The binder covers a largely helical surface of the bacterial small ribosomal subunit protein bS20. This surface runs from a mostly nonpolar stretch near the N-terminus to a region rich in lysine and arginine, and the binder, an 88-residue minibinder, lays two helices against it.

Target sequence: MPNIKSAIKRVQITRKRTLRNASLKSMLRTSIKKFHVTLQSGNLEAAERQLREAIRRIDKSVTKGILHRNAAARKKSRLTRKFQAAVKEQQTQQTA

Starting binder: HHNQERLERLREELREDRRDLRRARRRKRRLQRQLRFYQRALRAAGGGDARLQRIIRNLELMIRNTSLDIEETEEYIRQDENEIRNLQ

Predicted starting complex, target first:
Amino acid sequence: MPNIKSAIKRVQITRKRTLRNASLKSMLRTSIKKFHVTLQSGNLEAAERQLREAIRRIDKSVTKGILHRNAAARKKSRLTRKFQAAVKEQQTQQTA
Amino acid sequence: HHNQERLERLREELREDRRDLRRARRRKRRLQRQLRFYQRALRAAGGGDARLQRIIRNLELMIRNTSLDIEETEEYIRQDENEIRNLQ
Repeated sequence: MPNIKSAIKRVQITRKRTLRNASLKSMLRTSIKKFHVTLQSGNLEAAERQLREAIRRIDKSVTKGILHRNAAARKKSRLTRKFQAAVKEQQTQQTA
Repeated sequence: HHNQERLERLREELREDRRDLRRARRRKRRLQRQLRFYQRALRAAGGGDARLQRIIRNLELMIRNTSLDIEETEEYIRQDENEIRNLQ
């Protein structure tokens, strides 16, 4: 028989951390989605501000132990490259 | 030179994403086993045990968050694979 009391204690100890982490991840996901939607609309100035906000939330996630720094670096790099690609694509269309 | 450096970087990212995906899938399977255990315990207790209900809700939240991490990682893998294909 599994030790139900020990398993209950483990789950209760992590419940507060689980809720905090879920909330912070939800806000990060929303921030990234907002950046993508704004970038797709072509508003590069607003998208740049939202990129900076998403980066700030990624960095906070590392500080709070939600993301490992290497995973955070990959997330930031992917967002930045997507923004730079959109800027380059707009410049190419303007010079055509 | 430039494409070689980009390919090397993308291949490293792909390896890391695949590693992250394997870890997330293992975590989800572990959480699902725990969920099934407590669902059985709740049924054996007649369905009304508030402590077991709270444990089950917490496990469901953890599984949902892990499922979202899996979806995100699968998308990153697709992006890496597409970029590699475009450079070759």

All structures and changes in binding here are computed from predicted interfaces, not measured. Mutations are always in the binder, and the partners they touch belong to the target.

Problem: Asn58, on the binder's second helix, rests against the target's Val11. What does Asn58Phe do?

Solution: The design ranks higher and becomes the best design so far. Phe58 keeps Val11 and adds Arg15, probably because a broad ring covers valine and the arginine's hydrocarbon stem better than a small amide does.

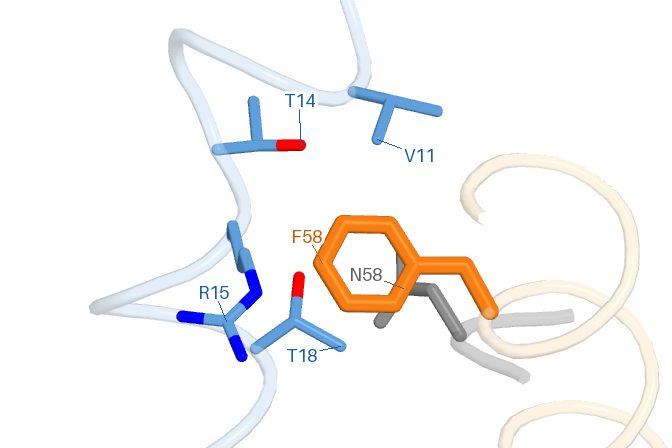
Asn58Phe with Val11, Thr14, Arg15 and Thr18; old side chains are gray, new ones orange and target residues blue. The close-ups each come from a single predicted structure, whose polar contacts are dashed; a bond that most other predictions lack is treated as absent in the text.

Problem: Phe37 touches the target's Met1, Asp69 forms salt bridges with Lys25 and Arg29, and Glu72 with Arg29 and Lys75. How does Phe37Arg + Asp69Ile + Glu72Val fare?

Solution: It scores far below the best design so far, and no reliable pose emerges. Removing acids and adding a positive charge plausibly suits this basic target poorly, though the mutations cannot be judged separately.

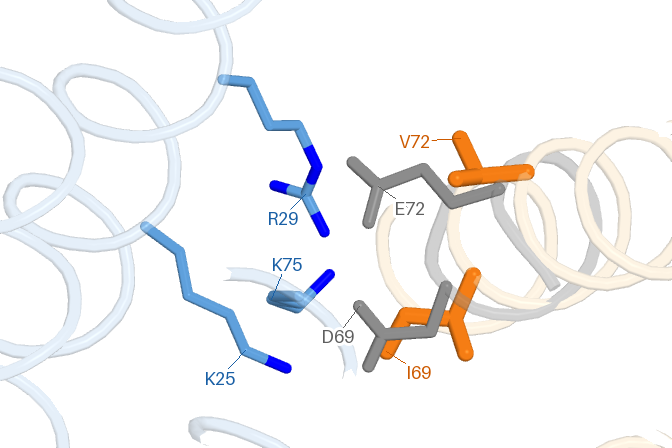
Asp69Ile + Glu72Val, overlaid on the earlier pose, with Lys25, Arg29 and Lys75.

Problem: Leu10, on the first helix, only grazes the target's Arg81. What follows from Leu10Ala?

Solution: The ranking holds about level, and the mutation is not kept. Ala10 has no lasting partner, suggesting that the leucine's contact contributes little.

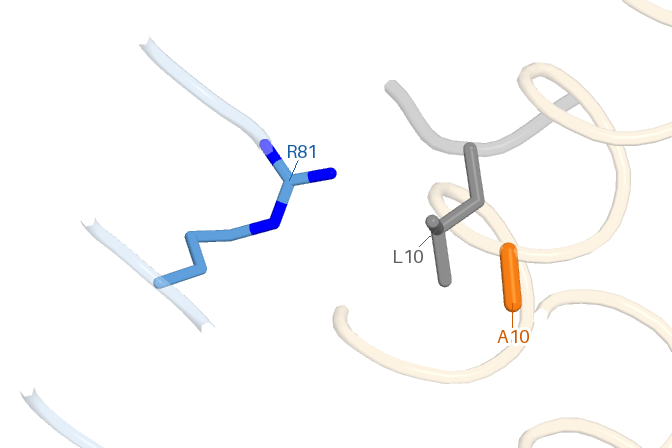
Leu10Ala near the target's Arg81.

Problem: Asn65, on the second helix, lightly brushes the target's Ala22 and Arg29. What about Asn65Met?

Solution: This is predicted to destabilize the complex. Met65 settles against Ala22, while the binder's Glu13 loses its packing against Arg74. A nonpolar side chain may be a poor neighbour for the target's Lys25 and Arg29.

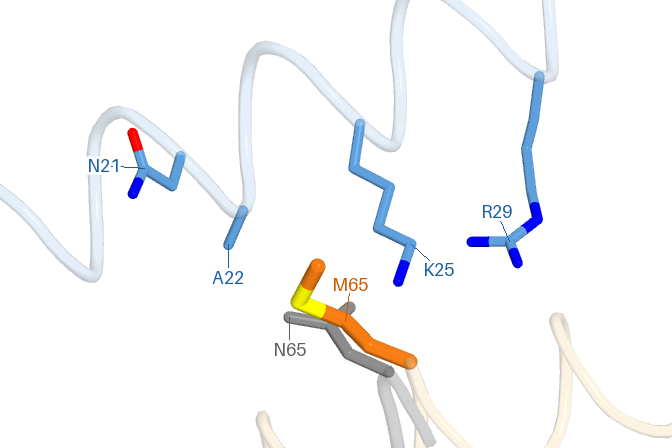
Asn65Met with Asn21, Ala22, Lys25 and Arg29.

Problem: Asp17, on the first helix, makes salt bridges to the target's Arg74 and Arg78. How does Asp17Leu compare?

Solution: It ranks lower. Leu17 lies against Arg74 but cannot pair with its charge, the likely cost. The binder's Gln79 gains a hydrogen bond to Arg78, while its Glu13 loses a salt bridge to Arg81.

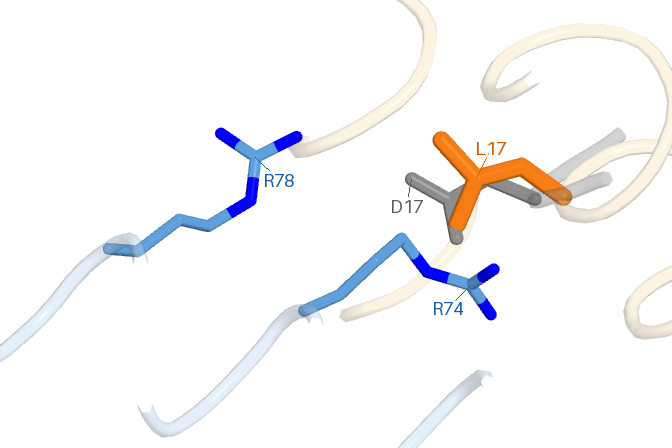
Asp17Leu with Arg74 and Arg78.

Problem: Glu16 and Asp20 each pair with the target's Arg74, and Ala41 just reaches Ile4. What happens with Glu16Lys + Asp20His + Ala41Gly?

Solution: The design ranks far lower and cannot be placed with confidence. Stripping acids from around Arg74 and putting a lysine there may be responsible, but glycine could also weaken the first helix.

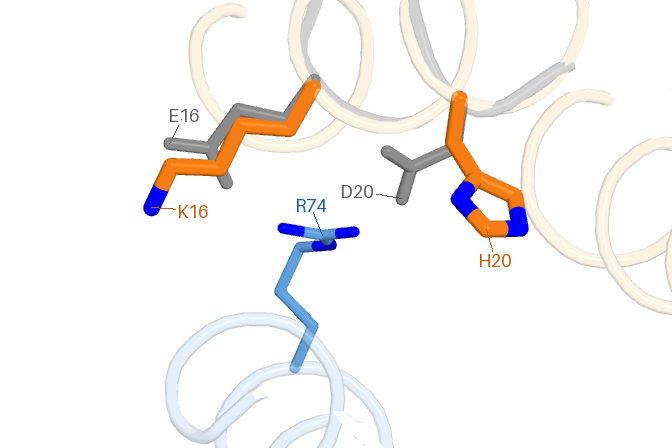
Glu16Lys + Asp20His, overlaid on the earlier pose, with Arg74.

Problem: Glu13, on the first helix, leans on the target's Arg74 and pairs with Arg78 and Arg81. What does the shorter acid of Glu13Asp do?

Solution: It scores about the same and is set aside. Asp13 still touches Arg74 but loses the salt bridges. Perhaps a negative charge nearby is enough.

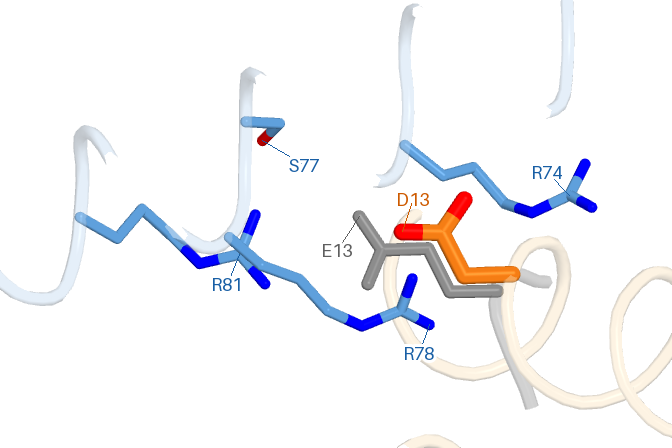
Glu13Asp with Arg74, Ser77, Arg78 and Arg81.

Problem: Return to Asp17, paired with the target's Arg74 and Arg78. How does an aromatic ring fare there, in Asp17Phe?

Solution: Far below the best design so far is where it scores, without a dependable pose. The ring removes the charge and may also crowd the arginines.

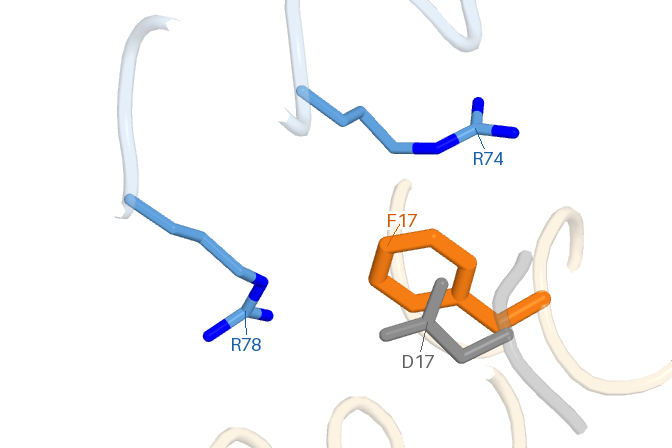
Asp17Phe with Arg74 and Arg78.

Problem: Leu10 skims the target's Arg81, Asp17 pairs with Arg74 and Arg78, and Tyr38 touches Ala7. What comes of Leu10Asp + Asp17Tyr + Tyr38Lys?

Solution: The combination ranks lower. Tyr17 meets Arg74 and hydrogen-bonds to Arg78, but Asp10 and Lys38 find no stable partners, and contacts with the target's Met1, Ala7 and Ile8 fall away. Losing the acid at 17 fits the earlier results, though losing the ring at 38 may also matter.

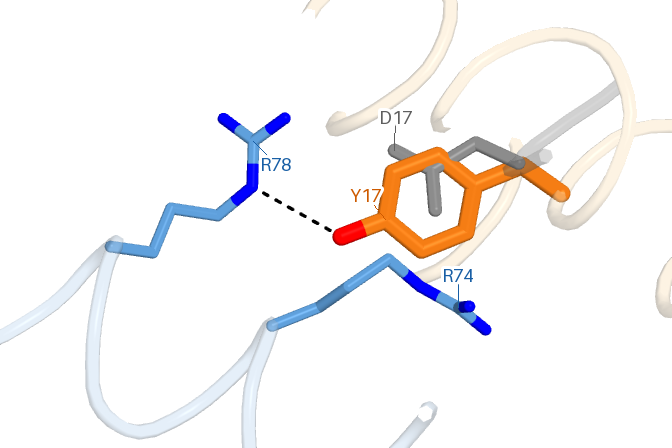
Asp17Tyr with Arg74 and Arg78.

Problem: Phe58 lies across the target's Val11 and Arg15. What is the effect of Phe58Arg?

Solution: The mutation is predicted to destabilize the complex. The pose shifts, and Arg58 touches Arg15 but leaves Val11. It probably gives up nonpolar cover while bringing like charges together.

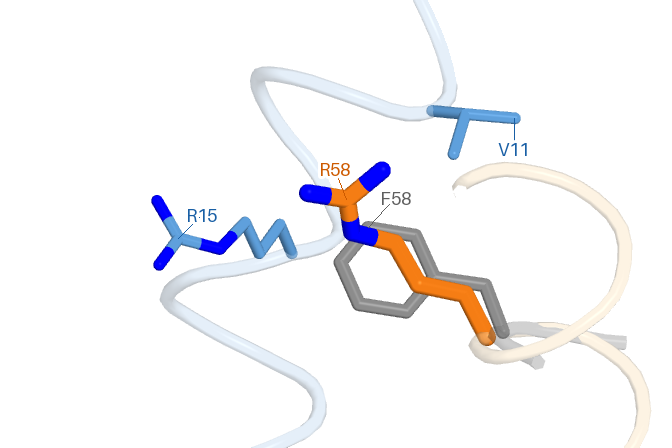
Phe58Arg with Val11 and Arg15.

Problem: Asp17Glu keeps the charge that pairs with the target's Arg74 and Arg78 but lengthens the side chain. Where does it rank?

Solution: It ranks lower. Glu17 pairs with Arg78 alone, and the binder's Glu13 loses its bridge to Arg81. New contacts from the binder's Phe58 and Asn65 evidently do not compensate. Length seems to matter here as well as charge.

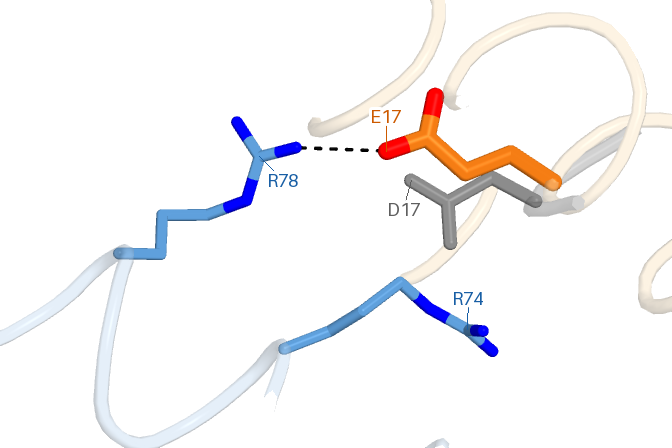
Asp17Glu with Arg74 and Arg78.

Problem: Glu83, near the end of the second helix, forms a salt bridge with the target's Arg81. What does Glu83Met change?

Solution: The ranking hardly moves, and Glu83 stays. Met83 makes no persistent contact, so this peripheral salt bridge appears dispensable.

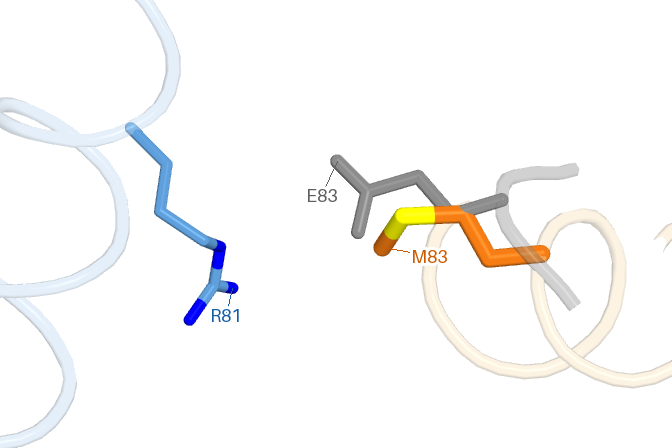
Glu83Met near the target's Arg81.

Problem: Ile55, on the second helix, sits against the target's Ala7, Ile8 and Val11. How does its isomer do, in Ile55Leu?

Solution: The two score about alike, and isoleucine is retained. Leu55 touches the same residues more faintly, which suggests some tolerance of side-chain shape.

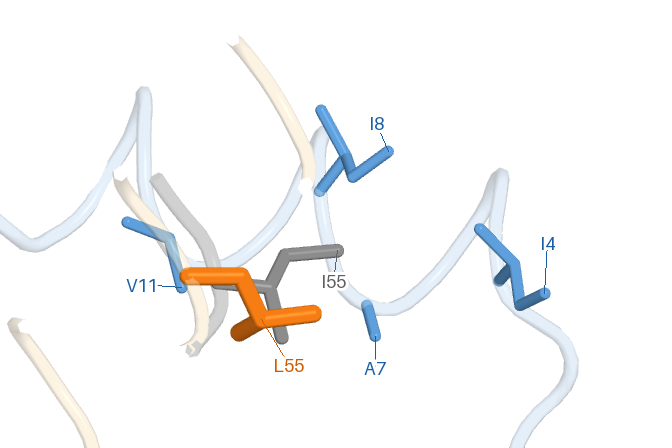
Ile55Leu with Ile4, Ala7, Ile8 and Val11.

Problem: Consider again Glu83 and its bridge to the target's Arg81. What happens with Glu83Pro?

Solution: This design scores below the best design so far. Pro83 holds no target contact, but neither does methionine, which is tolerated. The likelier cause is proline's disruption of the helix, since its backbone nitrogen cannot donate a hydrogen bond.

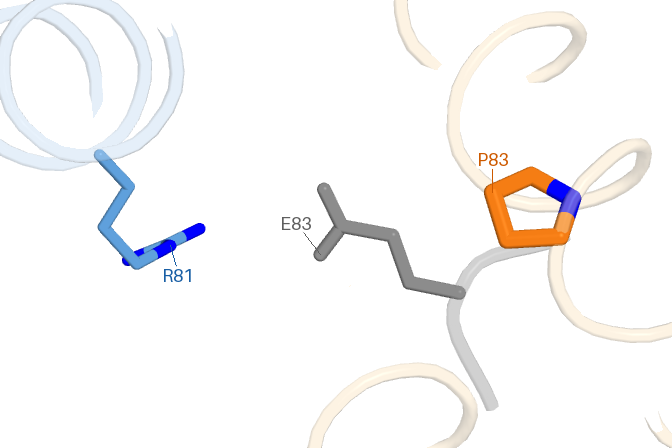
Glu83Pro near the target's Arg81.

Problem: Tyr38, on the first helix, contacts the target's Ala7. What does removing its hydroxyl with Tyr38Phe do?

Solution: It is predicted to stabilize the complex and is carried forward. Phe38 nestles among Ile4, Ala7, Ile8 and Val11. The binder's Leu52, Phe58 and Met62 gain contacts with Ile8, Leu19 and Thr18 respectively, though its Ile55 leaves Ala7. Without a polar group to bury, the ring can presumably sit closer to this hydrophobic patch.

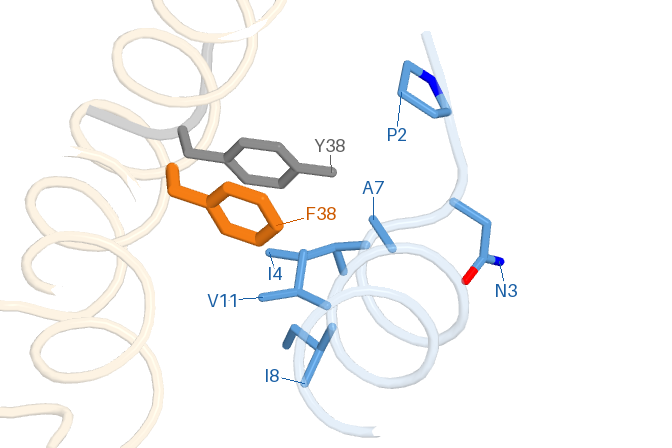
Tyr38Phe with Pro2, Asn3, Ile4, Ala7, Ile8 and Val11.

Problem: Arg40, also on the first helix, makes glancing contact with the target's Met1. What about Arg40Lys?

Solution: The design ranks about level with the best design so far and is not adopted. Lys40 has no regular partner, and so marginal a contact is probably little missed.

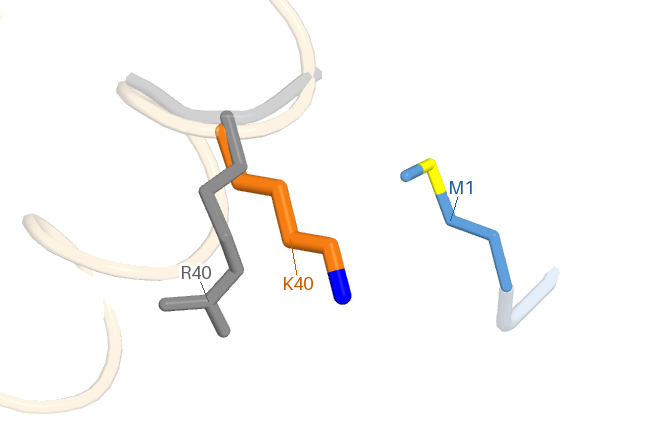
Arg40Lys near the target's Met1.

Problem: On the second helix, Leu52 touches the target's Ile8, Arg54 has no consistent partner, and Asn65 now makes a backbone hydrogen bond with Arg29. How does Leu52Val + Arg54Asn + Asn65Asp fare?

Solution: It scores above the best design so far, and all three mutations are kept. Val52 only brushes Ile8, and Asn54 just reaches Arg15. Asp65 keeps the hydrogen bond and adds salt bridges to Lys25 and Arg29. Those bridges are an appealing explanation, as is removing a positive charge near Arg15, but no design separates the effects.

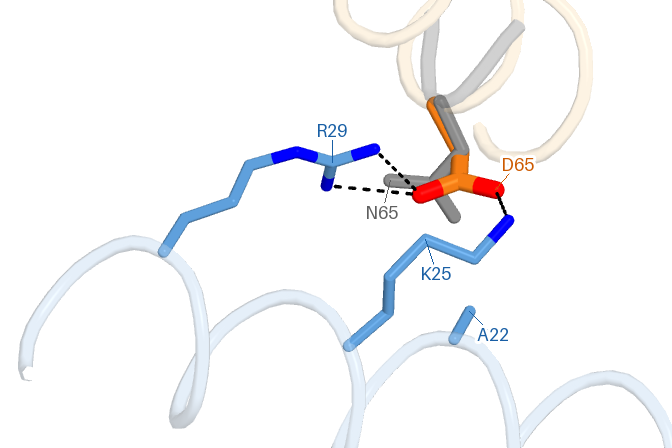
Asn65Asp with Ala22, Lys25 and Arg29.

That design is the best overall. It carries Tyr38Phe + Leu52Val + Arg54Asn + Asn58Phe + Asn65Asp, ranks far higher than the start and has a confidently predicted interface.

Final binder: HHNQERLERLREELREDRRDLRRARRRKRRLQRQLRFFQRALRAAGGGDARVQNIIRFLELMIRDTSLDIEETEEYIRQDENEIRNLQ

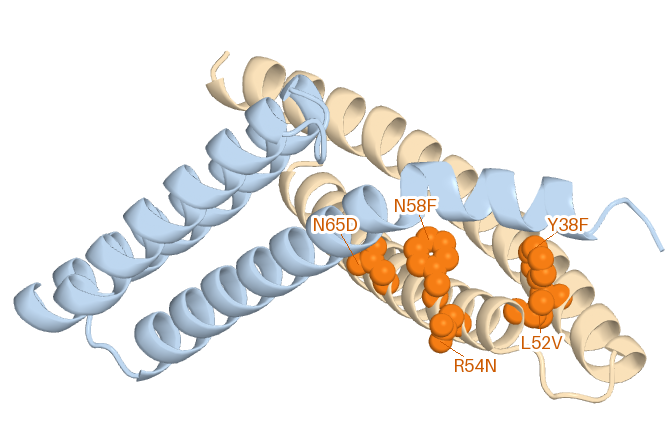
The final complex, with the target pale blue, the binder pale orange and side chains that differ from the start as orange spheres.

The predictions favor nonpolar cover for the target's N-terminal stretch. Phenylalanine at binder position 38 suits Ile4, Ala7, Ile8 and Val11, while phenylalanine at 58 spans Val11, Arg15, Thr18 and Leu19. The binder's Phe37, Met62 and either isoleucine or leucine at 55 complete the patch.

Opposite the target's basic residues, the predictions favor acids. Aspartate at binder position 17, paired with Arg74 and Arg78, ranks above every replacement tried. The binder's Glu13, Asp20 and Asp80 surround the same arginines, and its Asp65, Asp69 and Glu72 meet Lys25, Arg29 and Lys75, though the evidence at 20, 65, 69 and 72 rests on combined mutations and Asp80 is untested. Binder positions 10, 13, 40 and 83 allow some variation. The predictions advise against bulkier or uncharged residues at 17, arginine at 58, methionine at 65, proline at 83 in the helix, and stripping away clustered acids.